# Side-chain replacements in a minibinder against an acyl-CoA thioesterase

The surface covered by this minibinder consists of an exposed β-strand edge, a neighbouring helix and the loops around them. It belongs to an acyl-CoA thioesterase from Alphaproteobacteria. All structures and changes in binding described here are computed, and none has been checked by measurement.

Target sequence: MSEPFIHEIKVTWGDCDPAQIVYTGRIPNFCLDAINAFVDHHLGGGWFVQEMDNDMGMPFVSMALDFRAPVTPRHPLRCEVVPTRLGNTSITFRVTGRQDGKLNFEGTFTEVFVQASTFTKNPPPDHVRAVLEPLVRD

Starting binder, 77 residues: GAFRITIPIRFRFRGHSYTLLVIIERDEDGDHQRLTIRPRNDDPDDDRVLRFDKDSPLRELWDFILDFAHEFFRRFR

Predicted complex (target, then binder):
Amino acid sequence: MSEPFIHEIKVTWGDCDPAQIVYTGRIPNFCLDAINAFVDHHLGGGWFVQEMDNDMGMPFVSMALDFRAPVTPRHPLRCEVVPTRLGNTSITFRVTGRQDGKLNFEGTFTEVFVQASTFTKNPPPDHVRAVLEPLVRD
Amino acid sequence: GAFRITIPIRFRFRGHSYTLLVIIERDEDGDHQRLTIRPRNDDPDDDRVLRFDKDSPLRELWDFILDFAHEFFRRFR
């Protein structure tokens, strides 16, 4: 069926605290960037394109993020993004970060679908659901 | 040691009151640190959608929460 989507992030010195590891506050933003890359790849444009050209917003509403090992600039950060639930108006992603095969973090991120022009919750268009539904793995 | 702290952040947005929960946890051995940010009502099918990410009108609150969590985890890493 589908292979896992991987988004690779170049971690730089500017992402790090004085102990030379990535600021924890950067990790949620890396995850959101990876999810946006997933959307770009599967839907033909990231969040900006979906909102501006297709009137579909996907605002973030919640996350839970488990930190297992520090992220450092020594290796690329490989973020696996998998939708784990597709509801009527919502989608939950699992994002797993690894460097050099070692698990750095794992998180779940829930977004809702809205009609961007009105900012009201709305099921995704049928063609979007048709793309996303076969990708769901729990 | 192990801890779990829950910080409710209450605010008003577009005439409605919201509560976000920022939950910071660490297990006894320090091997597992967890950050949860969610509304008090976390049913994603609820009609009252709140956008609170880095690209939203609430982005400053998002950035504040992340900075706060970073300082907390820095002390326990």

Initially, the binder's third strand pairs with the target's edge, with Q33, L35 and I37 making backbone hydrogen bonds to target F67, L65 and M63, respectively. The following binder loop lies across target P59, F60 and F119, while W62, L66 and H70 of the binder helix face the target between Y23 and N29. Each variant is built from, and compared with, the best design so far, called the working design.

## 1. L35V, R51V and R74H

The L35V, R51V and R74H variant is predicted to bind about as well as the working design and is set aside. On the strand, V35 keeps the backbone bond to target L65 but no longer reaches M63 or F67. In the loop, V51 trades a salt bridge with target E51 for nonpolar contact with V112 and F119. Binder H74 only grazes the target. These gains and losses may offset one another.

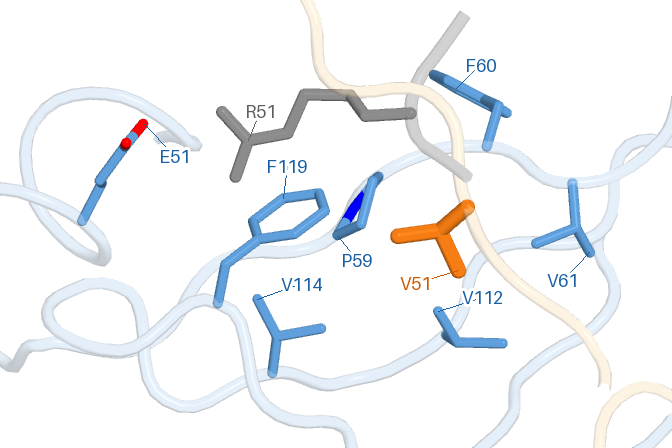
R51V, with the old side chain in gray, the new in orange, and target residues including E51, P59, V112 and F119 in blue. The close-ups each come from a single predicted structure, whose polar contacts are dashed; the description keeps to bonds found in a majority of the models.

## 2. I37L, D45E and D46Y

In the modelling, I37L, D45E and D46Y together appear to compromise binding. Strand residue I37 originally lies against target M63, loop residue D46 hydrogen-bonds through its backbone to target K121, and binder D45 is peripheral. The variant cannot be placed reliably on the target, so its contacts cannot identify the cause.

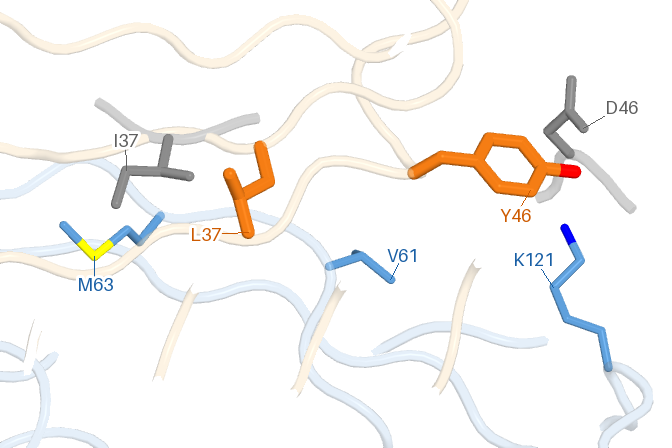
I37L and D46Y, superimposed on the earlier design's pose beside target V61, M63 and K121.

## 3. Q33R and T36E

As a result of Q33R and T36E, predicted affinity increases, and both enter the working design. These strand positions keep their partners: R33 bonds to the backbone of target F67 and rests against that residue, while E36 touches target A64. The contacts therefore do not explain the gain, and neither replacement can be credited alone.

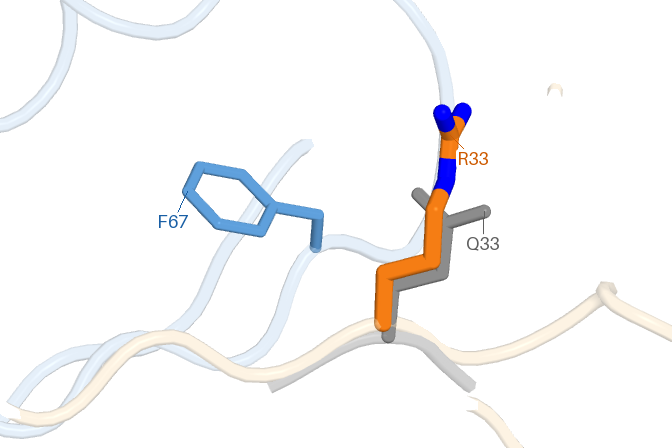
Q33R beside target F67.

## 4. R33Q and F64A

According to the model, R33Q with F64A likely diminishes binding greatly, leaving no dependable pose. Glutamine at position 33 pairs with target F67 in the starting design, so suspicion falls on F64A. Binder F64 has no persistent target contact, but its ring may support the helix within the binder's own fold.

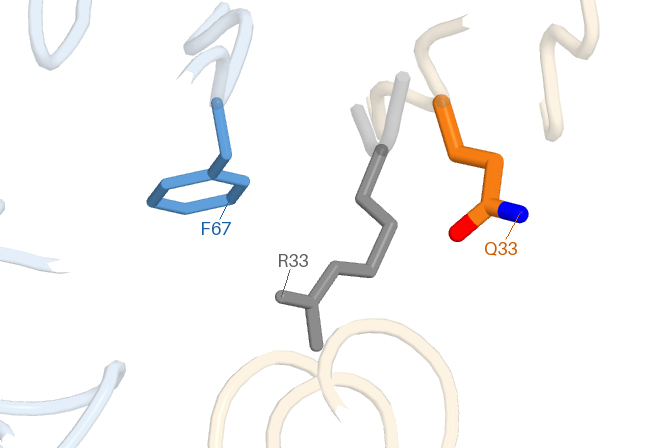
R33Q next to target F67.

## 5. I37L and D67E

The I37L and D67E variant is predicted to be a much weaker binder than the working design, and its placement is uncertain. Binder D67, on the helix, has no steady partner here, whereas I37 meets target M63. This second setback involving I37L suggests that leucine's shape or lower strand propensity suits the site poorly, although neither variant isolates it.

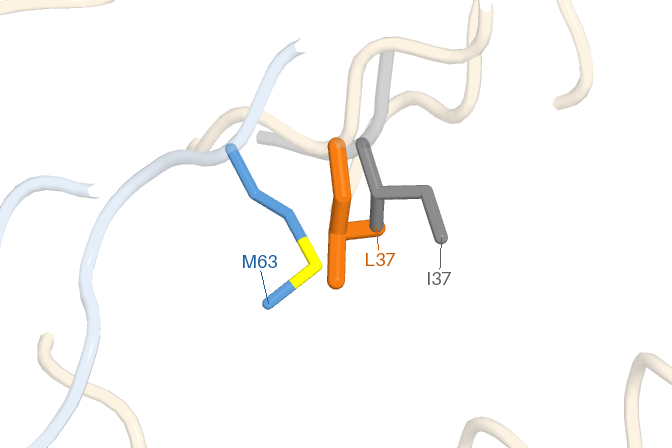
I37L beside target M63.

## 6. P39V, K54P and R75F

In the calculations, P39V, K54P and R75F appear to boost binding greatly, and all are carried forward. Binder P39 scarcely reaches target V61, whereas V39 forms a backbone hydrogen bond with it. Valine favors strands and has the amide hydrogen that proline lacks, so it plausibly extends the pairing.

In the loop, P54 rests on target L32, giving up the lysine's contact with N29 and salt bridge with D33. Binder D47 gains a backbone bond to target K121, while F75 has no stable partner. The benefit can only be assigned to the set.

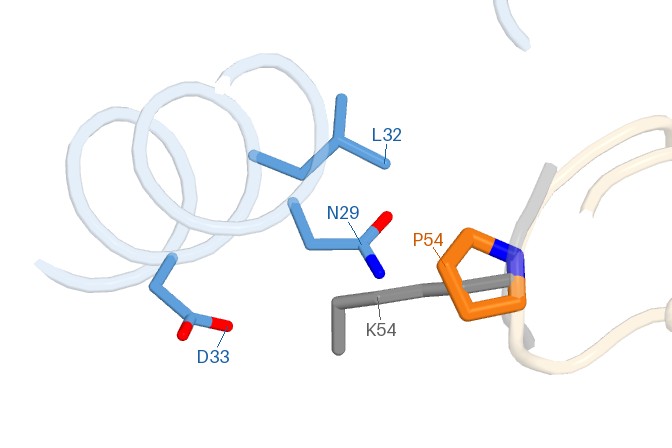
K54P with target N29, L32 and D33.

## 7. I37Y and W62F

With I37Y and W62F, computed affinity roughly holds, and the working design is unchanged. Y37 preserves the backbone bond and packing with target M63 and adds contact with S62, so a larger side chain can fit here. On the helix, F62 loses the tryptophan's contacts with target P28, L32 and M63 and its hydrogen bond to N29. A gain on the strand may mask a loss on the helix.

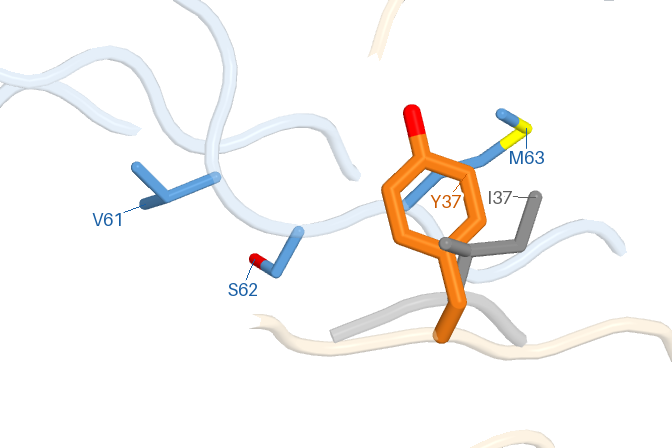
I37Y alongside target V61, S62 and M63.

## 8. R51Y and L66Y

The model indicates that R51Y with L66Y likely diminishes binding severely, and no reliable complex emerges. Tyrosine cannot reproduce the salt bridge from binder R51 to target E51. Binder L66 sits against target G25 and P28, where the closely approaching helices may leave too little room for an aromatic ring.

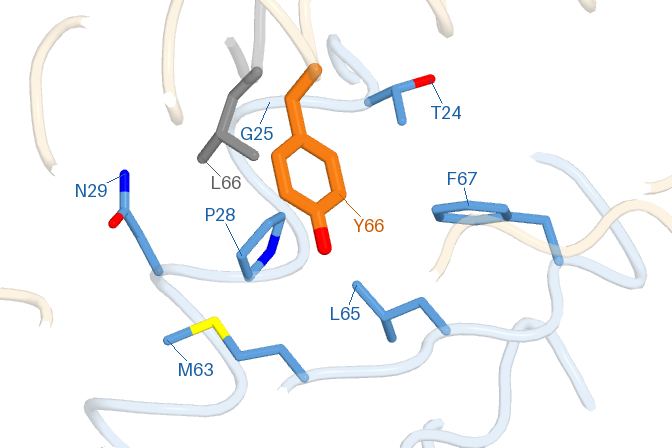
L66Y among target residues including T24, G25, P28 and N29.

## 9. I37D, R48G and D67M

The I37D, R48G and D67M variant is expected to bind far more weakly than the working design. With no trustworthy pose, the explanation rests on the old contacts. Aspartate would put a charge beside nonpolar target M63, glycine would loosen the loop that meets target T118 and F119, and methionine would forfeit the hydrogen bond that binder D67 now makes to target Y23.

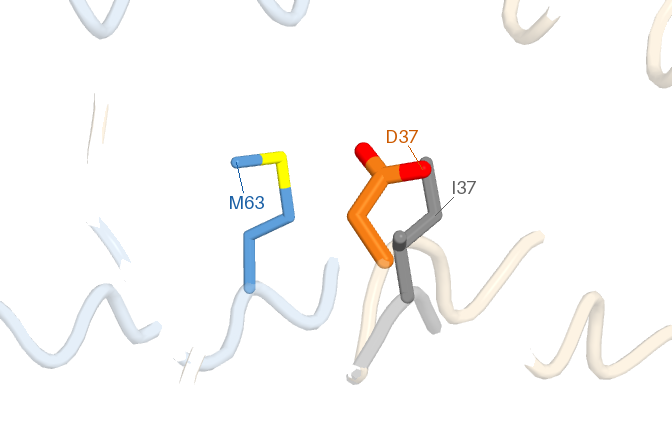
I37D, overlaid on the earlier design's pose near target M63.

## 10. P54T, H70L and E71D

As modelled, P54T, H70L and E71D appear to compromise binding heavily, and the pose is unresolved. In the working design, H70 on the helix touches target D17, Y23 and T24 and hydrogen-bonds to T24, which a leucine side chain cannot do. This is a plausible cause, although binder P54 also contacts target L32, and E71 brushes target Y23.

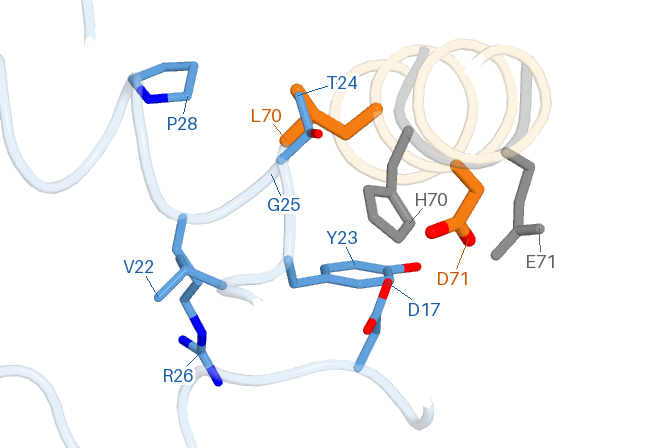
H70L and E71D with target residues including D17, Y23 and T24.

## 11. R51Y and L66T

As a result of R51Y and L66T, predicted affinity decreases sharply. Y51 touches target P59 and F119 but lacks the salt bridge, and nearby binder D47 and R48 lose their hydrogen bonds to target K121 and T118. The smaller, more polar T66 retains target G25 but loses P28. Because R51Y also occurs in variant 8, its effect cannot be separated from that of replacing L66.

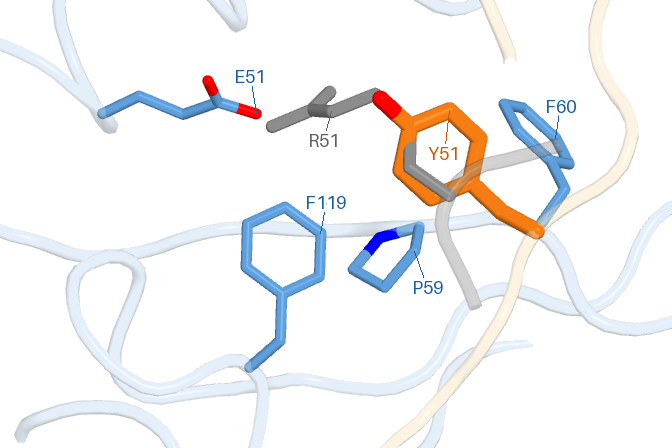
R51Y with target E51, P59, F60 and F119.

## 12. D63E and F73L

From the model's prediction, D63E with F73L likely enhances binding, and both helix replacements join the working design. Binder position 63 makes no lasting contact before or after. L73 stays against target F67 but leaves T24, while binder F75 gains contact with target I21 and F67, and P54 with target N29. The smaller leucine may let F75 settle onto a nonpolar patch, though a contribution from E63 remains possible.

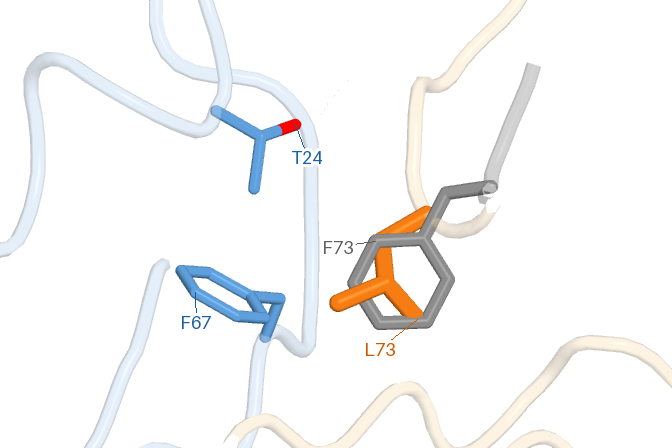
F73L beside target T24 and F67.

## 13. R33I, L35V and D53E

The R33I, L35V and D53E variant is computed to be a far weaker binder than the working design. I33 maintains the contacts with target F67, but the shorter V35 no longer reaches that ring. In the loop, E53 has no steady partner, P54 loses target N29 and L32, and R48 loses target F119. Since L35V is tolerated in variant 1, a displaced loop or the loss of R33 may matter more.

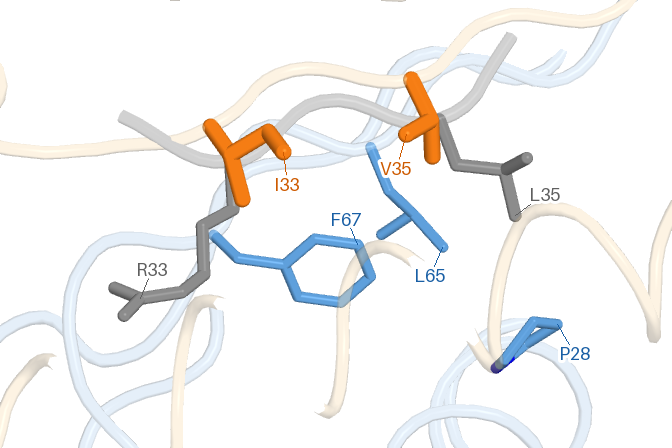
L35V and R33I with target P28, L65 and F67.

## 14. D55H and W62Y

In the modelling, D55H with W62Y appears to be neutral, and neither is retained. Loop position 55 has no regular contact in either form. Y62 keeps a hydrogen bond to target N29 but loses the tryptophan's packing against P28, L32 and M63. New hydrogen bonds from binder F52 and D53 to the backbone of target F60 may compensate.

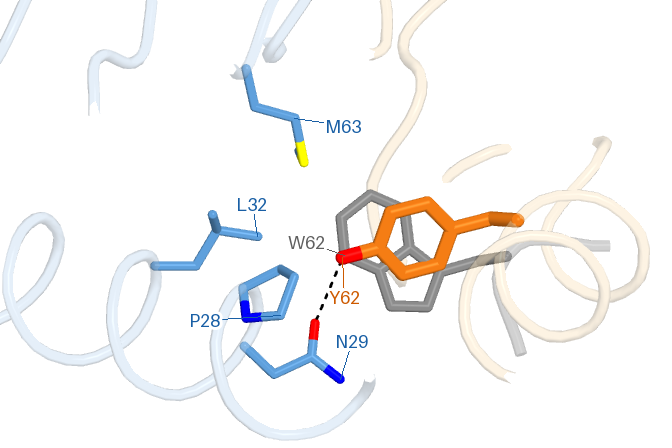
W62Y with target P28, N29, L32 and M63.

## 15. R14E and W62Y

Following R14E and W62Y, predicted affinity holds, and the working design stands. The charge reversal falls in a binder loop with no sustained target contact. Y62 again bonds to target N29 while shedding nonpolar contacts, and the backbone bonds to target F60 reappear. This recurrence suggests that the adjustment comes from W62Y.

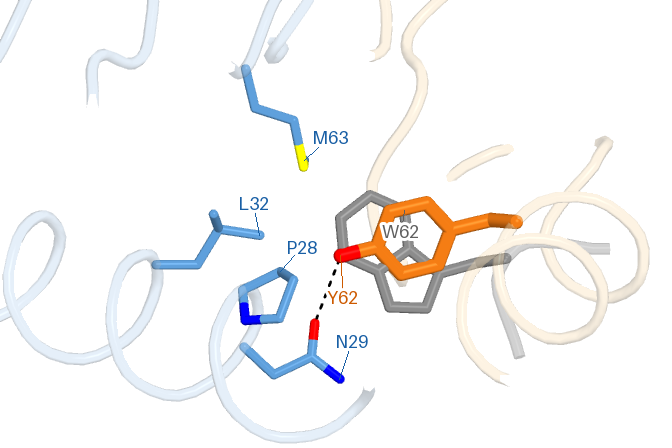
W62Y near target P28, N29, L32 and M63.

## 16. D31S and F76E

According to the model, D31S with F76E likely has little effect on binding, and the pair is not adopted. Both loop positions remain marginal, with S31 skimming target R68 and E76 target I21. Binder H70 loses part of its contact with target T24, at no evident cost.

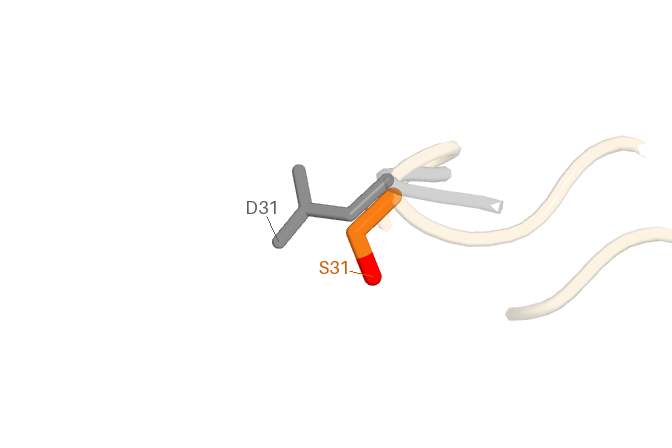
D31S, with no target residue close enough to be drawn.

## The final design and the target's preferences

The best design overall is variant 12, which carries Q33R, T36E, P39V, K54P, D63E, F73L and R75F. It is predicted to bind far better than the starting design, through a confidently modelled interface.

Final sequence: GAFRITIPIRFRFRGHSYTLLVIIERDEDGDHRRLEIRVRNDDPDDDRVLRFDPDSPLRELWEFILDFAHEFLRFFR

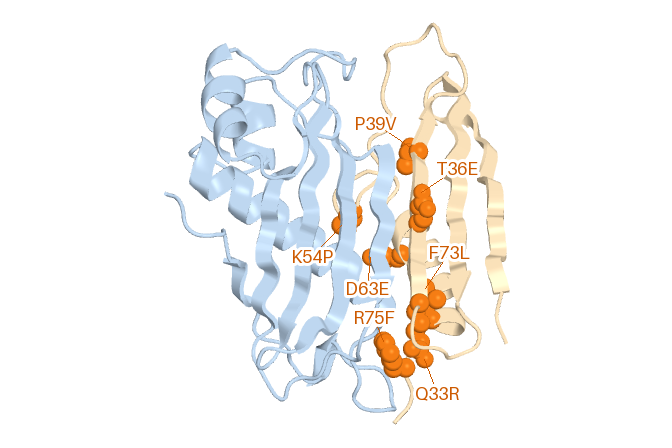
The final complex, with the target in pale blue, the binder in pale orange and side chains that differ from the start as orange spheres.

The predictions favor a binder strand paired with the target from V61 to F67, through binder positions 33, 35, 37 and 39. The preferred strand has R33 with E36, a leucine at 35 long enough to reach target F67, and valine in place of proline at 39. Position 37 accommodates isoleucine or, alongside W62F, tyrosine, whereas variants with leucine or aspartate there fare poorly.

On the binder helix, they favor an aromatic residue at 62, leucine at 66 against target G25 and P28, and a hydrogen-bonding histidine at 70. Nonpolar L73 and F75 together cover target F67 and I21. In the long loop, the favored arrangement has binder residues 47 to 49 bonded to the target backbone, R51 paired with target E51, and P54 against target L32, although valine at 51 is tolerated in one combination.

The predictions argue against combining R51Y with a replacement of L66, and against sets containing F64A, R48G, H70L, or R33I with D53E. Because every variant changes several residues, these preferences apply most securely to the combinations examined.